Designing an antibody against a DUF5133 protein

An arginine projects from a helix of the target, a DUF5133 domain-containing protein from Streptantibioticus silvisoli, and meets acidic side chains from both chains of an antibody Fv. All structures and binding changes here are computed, and none is measured in the lab.

Target: MLQPRPTILRGLVQRFEDRRAAYSATGTAETRQQMNDAAYTLCVTTGTRDIDTALMIARRLISLTPAPTPTAEPEPDPTPA

Starting Fv: VH: EVQLVESGGGVVQPGRSLRLSCAASEFTFSYYIMHWVRQAPGKGLEWVALISFDGSNKYYADSVKGRFTISRDNSKNTLYLQMNSLRAEDTAVYYCARDEVYFYIGEEQKEVWGQGTTVTVSS VL: EIVMTQSPAFMSATPGDKVNISCKASQDVSKYVNWYQQKPGEAAIFIIQEASKRVPGISPRFSGSGYGTDFTLTINNIESEDAAYYFCLQDSKSPRTFGGGTKVEIK

Here is the predicted structure of the unmutated complex.
């Protein structure tokens, strides 16, 4: 699988999380289908077969984008997501 | 295979309380919206309650609203139904049901029902 | 709540018959109607999803159709083992609601 851009992955993760929240709030067949479609897209895009692995990979790839360092304060050790 | 096992049914007088439990196994319980459904003797099916994945959203049929509380403990893979102020019309077999969810590519995640537990409310 | 009205409440059929069971929703439920079969003394089983999608393992004698408010379950070449209660369920809006059921007997 080619590595997708972090901006695309952020959008896909957000879409899945929004759809999951909608399904959690309503419990209806339509919201379930929308969540499953978003999960499928994220799995295909990350080259995985399940949503938990897809999210883990997507979040790791997103976190590799350099973040601005706003001050010279000591930073804690990174904690994996 | 996926298993849902209900317990806690019995014979009680009107106005009393019962707590039903549903033990889940062979699947990741926290991924699924869960339901209670009931069937009075010789009658049709009635949906009773639904609870979201983390328990943050709960929905009830009008017939039980204010008297029944659905809850879940994801650390124990268990669904609950607290039934207060029981009435004769609450007499039924109560089924625990797992909603359909598709979390795996190439796997079907069909709706699954338990065997049921019987609640009888009589004087 | 959305009311699901099933008809007929009862029917008798002869083996080989084609049987239609109607389910009407009080509001538009799109394609989101499921059908269940319940034999006496048994738990209900899921037979049709999303109005027309037969559940894997269910006999091709069962089919479903409909959209919006009018839905039909069809049983072709009905057999004695098909004697059961049949229920529709809307899954479009919470709370989910069942139809009143149709008892099918085979002569």
């Amino acid at each position: 699988m080619l590595q997708p851009r972090p901006t695309i992955l952020r959008g896909l993760v957000q879409r899945f999380e929004d759809r999951r929240a909608a399904y959690s709030a309503t419990g209806t067949a339509e919201t379930r289908q929308q969540m499953n479609d978003a999960a499928y897209t994220l799995c295909v895009t990350t080259g995985t077969r399940d949503i938990d692995t897809a999210l883990m990979i997507a979040r790791r790839l997103i976190s590799l984008t350099p973040a601005p360092t706003p001050t010279a304060e000591p930073e804690p050790d990174p904690t994996p997501a | 295979e996926v298993q849902l096992v209900e317990s806690g049914g019995g014979v009680v007088q009107p106005g009393r309380s019962l707590r039903l439990s549903c033990a889940a196994s062979e699947f990741t319980f926290s991924y699924y919206i869960m339901h209670w459904v009931r069937q009075a003797p010789g009658k049709g099916l009635e949906w009773v309650a639904l609870i979201s994945f983390d328990g943050s959203n709960k929905y009830y049929a009008d017939s039980v609203k204010g008297r029944f509380t659905i809850s879940r403990d994801n650390s124990k893979n268990t669904l609950y139904l607290q039934m207060n102020s029981l009435r004769a019309e609450d007499t039924a077999v109560y089924y625990c049901a797992r909603d359909e969810v598709y979390f795996y590519i190439g796997e079907e995640q069909k709706e699954v029902w338990g065997q049921g537990t019987t609640v009888t409310v009589s004087s | 709540e959305i009311v699901m009205t099933q008809s007929p409440a009862f029917m008798s059929a002869t083996p080989g018959d084609k049987v239609n069971i109607s389910c009407k929703a009080s509001q538009d439920v799109s394609k989101y109607v499921n059908w269940y079969q319940q034999k006496p003394g048994e738990a209900a089983i899921f037979i049709i999803q999303e109005a027309s999608k037969r559940v894997p393992g269910i006999s091709p004698r069962f089919s479903g159709s409909g959209y919006g408010t009018d839905f039909t379950l069809t049983i072709n070449n009905i057999e004695s083992e098909d004697a059961a209660y049949y229920f529709c369920l809307q899954d479009s809006k919470s709370p989910r609601t069942f139809g009143g059921g149709t008892k099918v007997e085979i002569k």

Numbering is sequential along each chain. Antibody residues carry VH or VL; all others, such as that arginine, R32, are the target's. Each variant is built on and compared with the template, the best design so far.

Q: VL S92, in CDR-L3, only brushes T28. What does VL S92T do?

A: It is predicted to be harmless. Threonine stays just as peripheral, so its extra methyl probably finds little to touch, though VH V101 loses contact with Y23.

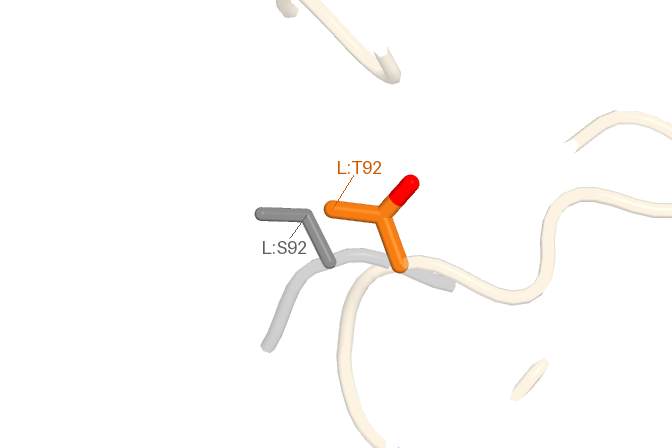
VL S92T, old side chain gray and new orange, with no target residue (blue in other close-ups) near enough to draw. Only one of the repeated predictions is pictured each time, with dashes for its possible hydrogen bonds; the text goes by what most predictions agree on, which may be fewer bonds.

Q: VL Y32, in CDR-L1, lies against A29 and E30 and hydrogen-bonds to Q33. How does VL Y32W fare?

A: It ranks higher and becomes the template. Tryptophan gives up the hydrogen bond but covers all three residues, suggesting that this helix surface rewards a broad ring. Elsewhere, VH L50 reaches G27 and VH N57 bonds to the S24 backbone.

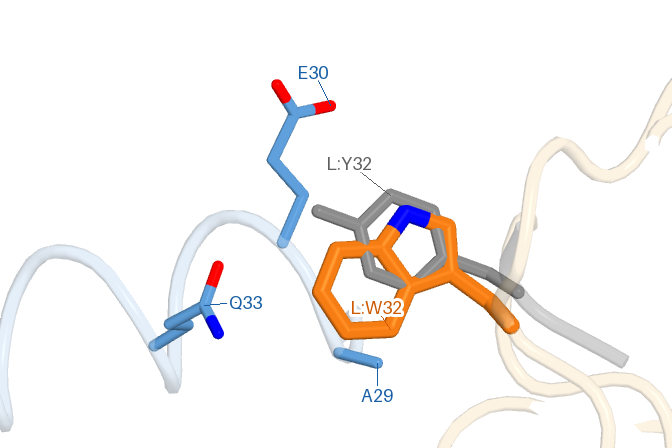
VL Y32W beside A29, E30 and Q33.

Q: VH V101, in CDR-H3, touches M35. What follows from VH V101S?

A: The ranking is about the same, so the template stays. Serine leaves M35 and only grazes N36; valine's nonpolar contact apparently contributes little.

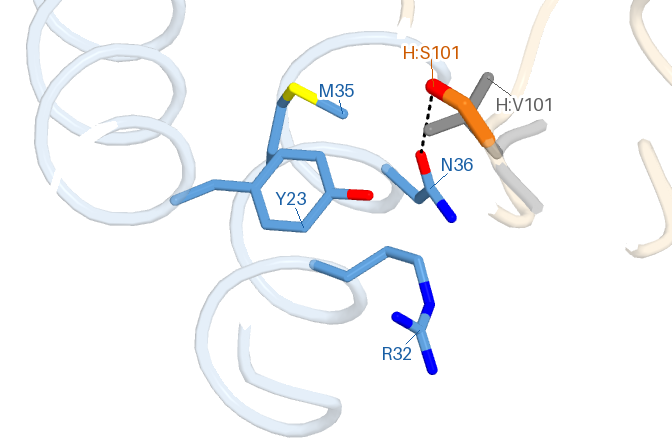
VH V101S with Y23, R32, M35 and N36.

Q: VL D91, in CDR-L3, forms a salt bridge with R32 and meets A29 through packing and a backbone hydrogen bond. What about VL D91Y?

A: The calculation disfavors it and yields no reliable bound structure. Tyrosine removes a charge that complements R32 and adds bulk; either could be responsible.

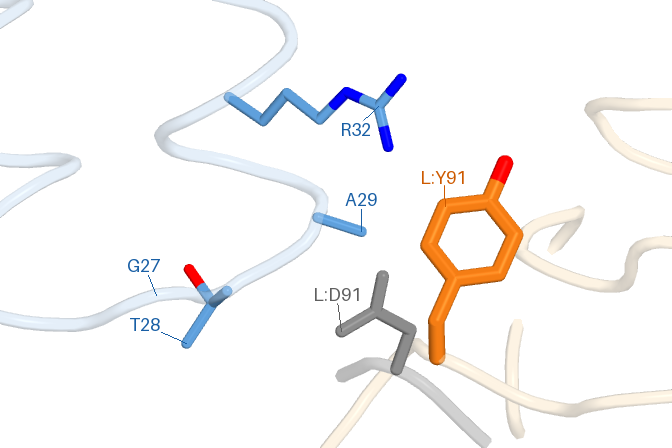
VL D91Y among G27, T28, A29 and R32.

Q: VL S94, also in CDR-L3, hydrogen-bonds to the T26 backbone. How does VL S94E compare?

A: It is predicted to bind worse, with an uncertain placement on the target. Glutamate is longer and cannot donate a side-chain hydrogen bond, so it plausibly suits this backbone less well.

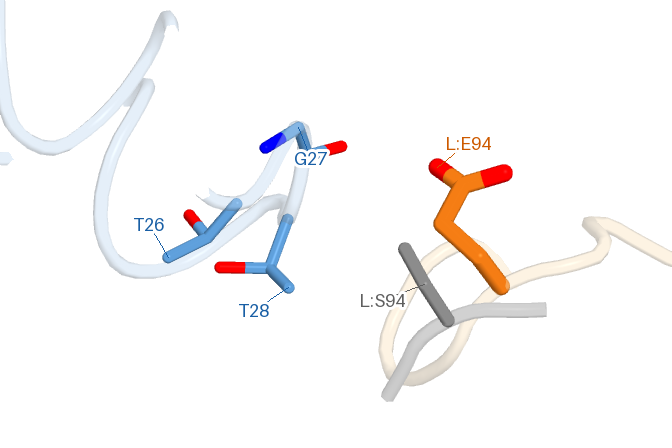
VL S94E near T26, G27 and T28.

Q: VL S92 still sits at the fringe of T28. What is the effect of VL S92Y?

A: This variant ranks lower, and the model cannot settle how it docks. Since threonine is tolerated, the large ring may crowd the loop or its neighbors.

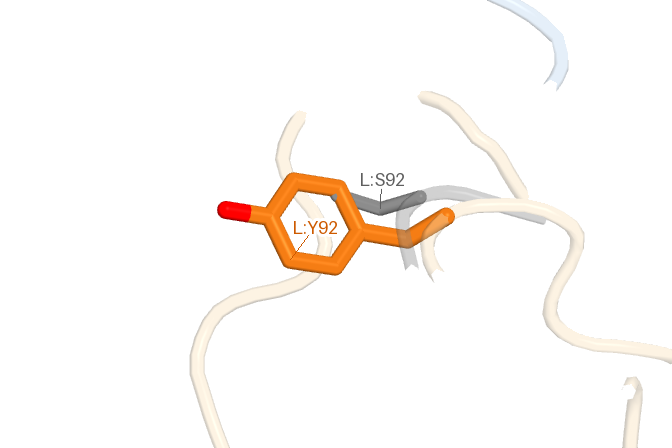
VL S92Y, with no target residue close enough to show.

Q: VH T28, in CDR-H1, has no consistent partner on the target. Does VH T28V matter?

A: The score is essentially unmoved. Valine finds no regular partner either, as might be expected from a side chain of similar size.

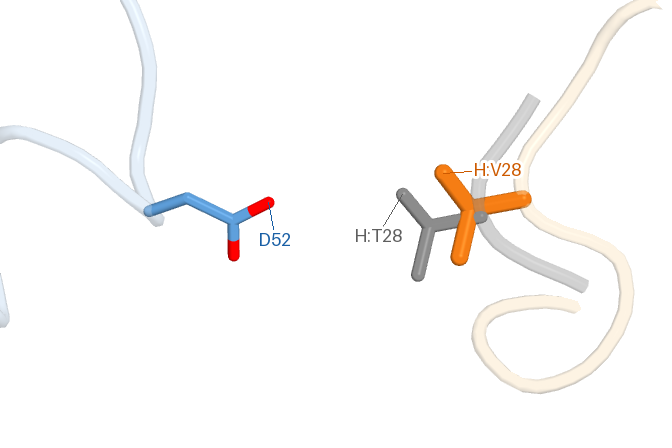
VH T28V with D52.

Q: VH Y31, in CDR-H1, contacts and hydrogen-bonds to D52. VH I105, in CDR-H3, touches Y40 and C43 and pairs backbones with R49. What do VH Y31W and VH I105L do together?

A: The pair is predicted to be harmless but is not adopted. Tryptophan keeps the D52 interactions and adds I51. Leucine keeps Y40 and the backbone bond, trading C43 for side-chain contact with R49, while VH V101 loses M35. Both replacements may be tolerated, or their effects may cancel.

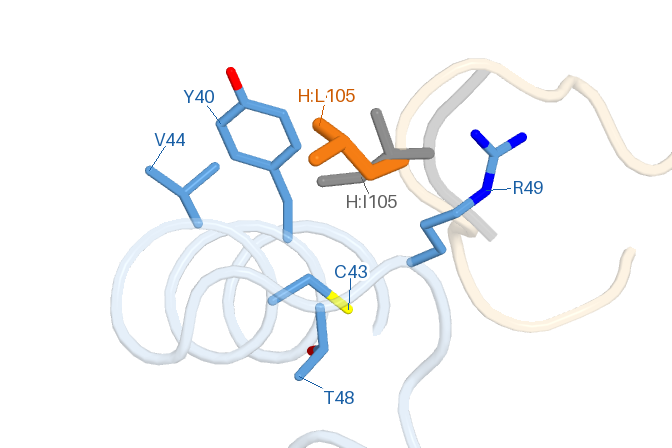
VH I105L among Y40, C43, V44, T48 and R49.

Q: VH N57, in CDR-H2, bonds to the S24 backbone and touches A25, while VH Y104, in CDR-H3, rests against D50. How does VH N57S with VH Y104F rank?

A: It is inferior by the score. Serine hardly reaches S24, and phenylalanine shifts to R49. CDR-H3 appears to loosen, losing the backbone bonds from VH F103 to I51 and VH I105 to R49, along with VH Y102's packing against N36. Neither replacement can be singled out.

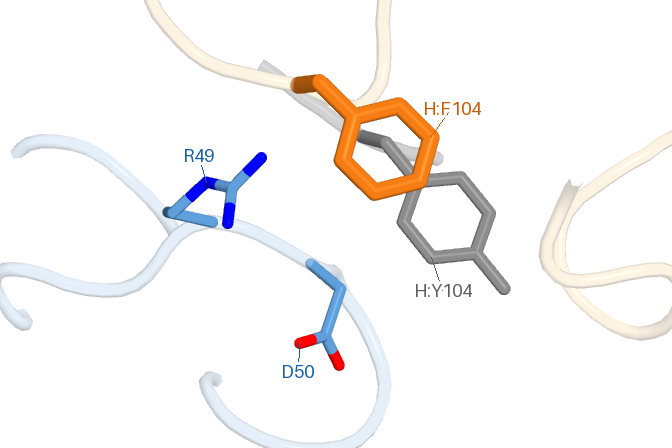
VH Y104F beside R49 and D50.

Q: VH I33, in CDR-H1, lies against Y23. What comes of VH I33V?

A: It is predicted to be harmful. Valine still touches Y23, but VH Y31 loses its bond to D52, VH V101 its M35 contact, and VH F103 its backbone bond to I51. Isoleucine's extra carbon may help seat the surrounding loops.

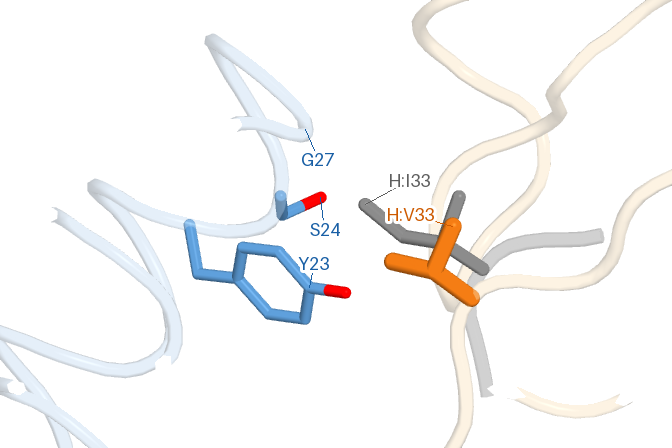
VH I33V with Y23, S24 and G27.

Q: VH T28 remains without a regular contact. What about VH T28H?

A: It ranks level with the template. Histidine reaches D52, but this peripheral contact seems to add little.

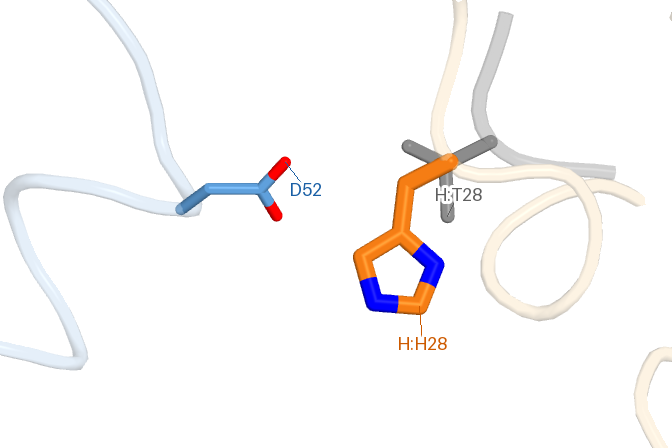
VH T28H near D52.

Q: VH V101 touches M35, and VH Y104 touches D50. What happens with VH V101T plus VH Y104F?

A: The calculation shows no clear preference. Threonine, like serine, merely skims N36, and phenylalanine keeps D50. The tyrosine hydroxyl looks dispensable here, which casts suspicion on VH N57S in the earlier pair without isolating it.

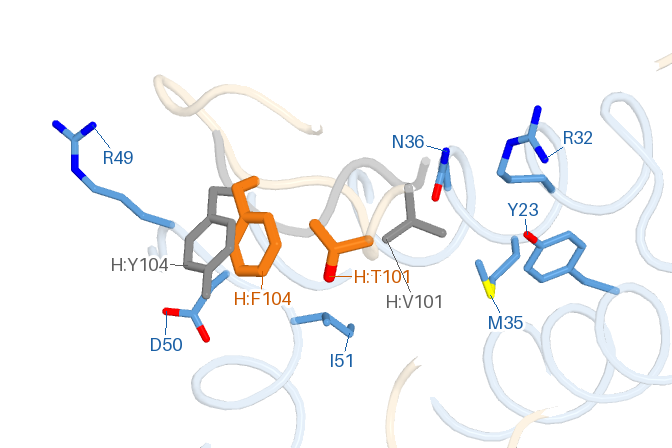
VH V101T and VH Y104F with Y23, R32, M35, N36, R49, D50 and I51.

Q: In CDR-H2, VH S52 touches S24, and VH F53 spans R20, Y23 and S24. How do VH S52G and VH F53L fare together?

A: They are favored by the calculation, and both enter the template. Glycine scarcely meets S24, while leucine keeps all three contacts and gains a backbone hydrogen bond to S24. VH N57's bond to S24 and VH D99's packing against R32 disappear. Smaller side chains may let the loop settle against the helix, though the credit cannot be divided.

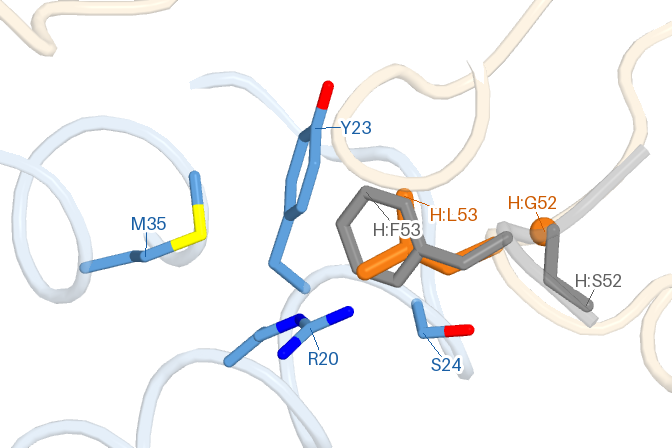
VH S52G and VH F53L with R20, Y23, S24 and M35.

Q: In this template, VH V101 contacts Y23 and R32. What does VH V101I do?

A: It is predicted to bind better and is carried forward. Isoleucine touches Y23 and M35, and VH F103 gains A39. With serine and threonine both neutral earlier, the likely lesson is that valine underfills this nonpolar patch and a longer side chain makes better use of it.

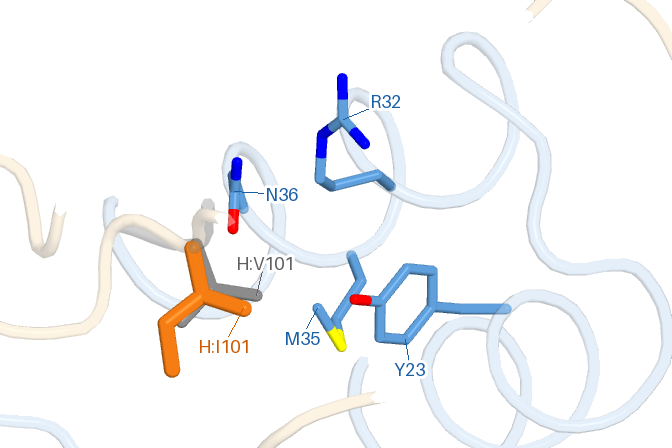
VH V101I among Y23, R32, M35 and N36.

Q: VH Y104 now lies across R49 and D50. How does VH Y104N compare?

A: It ranks lower. Asparagine retains only D50, and VH F103 loses its backbone bond to I51, although VH I33 gains one to Y23. A ring may be needed to steady CDR-H3 against this target loop.

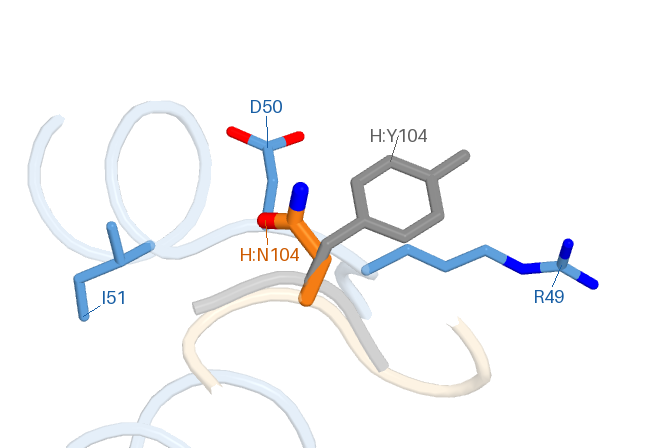
VH Y104N with R49, D50 and I51.

Q: At the same position beside R49 and D50, what is the result of VH Y104R?

A: The calculation disfavors it. Arginine forms a salt bridge with D50, but the R49 contact goes, as does VH E100's salt bridge with R32. The new charge pair apparently cannot make up for the ring, and nearby R49 may repel it.

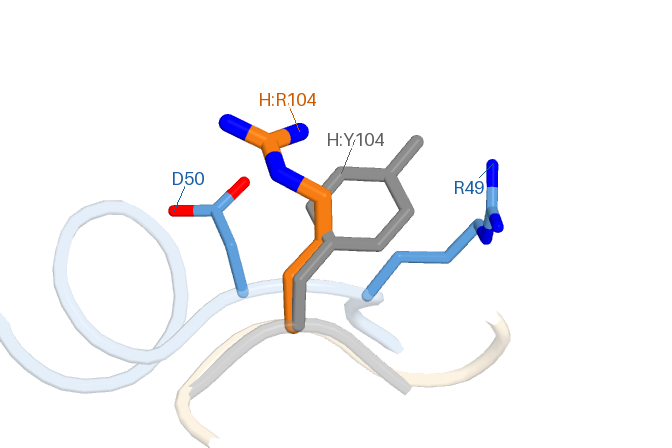
VH Y104R beside R49 and D50.

Q: VH F103, in CDR-H3, contacts F16, M35, A39 and I51, and pairs backbones with I51. What follows from VH F103T?

A: It is predicted to bind far worse. Threonine touches only D50. VH L53 loses Y23, VH Y104 loses D50, and VH I105 loses its backbone bond to R49. The phenyl ring probably anchors the interface in a hydrophobic pocket that threonine cannot fill.

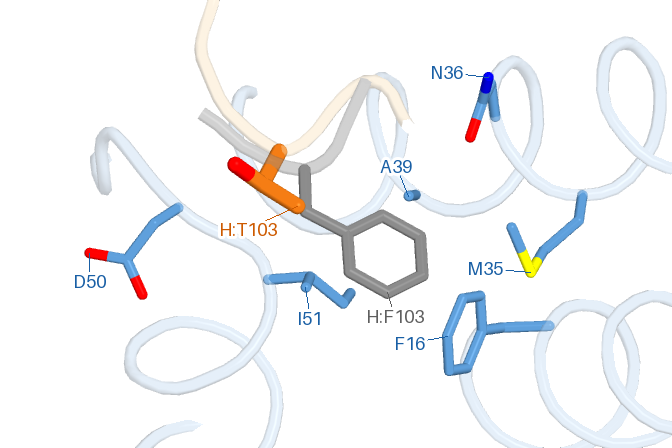
VH F103T with F16, M35, N36, A39, D50 and I51.

The best design combines VL Y32W with VH S52G, VH F53L and VH V101I. It ranks far higher than the start, and its interface is predicted with confidence.

Final Fv: VH: EVQLVESGGGVVQPGRSLRLSCAASEFTFSYYIMHWVRQAPGKGLEWVALIGLDGSNKYYADSVKGRFTISRDNSKNTLYLQMNSLRAEDTAVYYCARDEIYFYIGEEQKEVWGQGTTVTVSS VL: EIVMTQSPAFMSATPGDKVNISCKASQDVSKWVNWYQQKPGEAAIFIIQEASKRVPGISPRFSGSGYGTDFTLTINNIESEDAAYYFCLQDSKSPRTFGGGTKVEIK

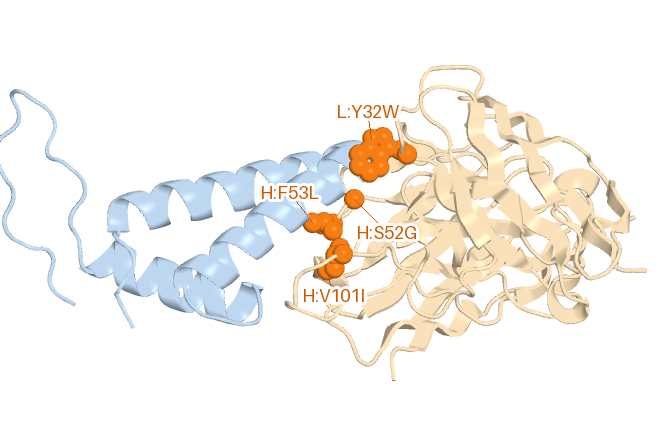
The final complex, target pale blue and antibody pale orange, with side chains that differ from the start as orange spheres.

The predictions favor a large hydrophobic ring at VH 103, in the pocket of F16, M35, A39 and I51, with an aromatic at VH 104 and the backbone bonds to R49 and I51 intact. Around Y23 they favor isoleucine at VH 33 and VH 101, and glycine paired with leucine at VH 52 and VH 53. Tryptophan at VL 32 suits A29, E30 and Q33.

The favored design also keeps VL D91, VH D99 and VH E100 around R32, although only the first is probed, and a small hydrogen-bond donor at VL 94. The calculations argue against bulky rings at VL 91 and VL 92, glutamate at VL 94, shortening VH I33, trading the VH 104 ring for asparagine or arginine, and above all a small polar residue at VH 103.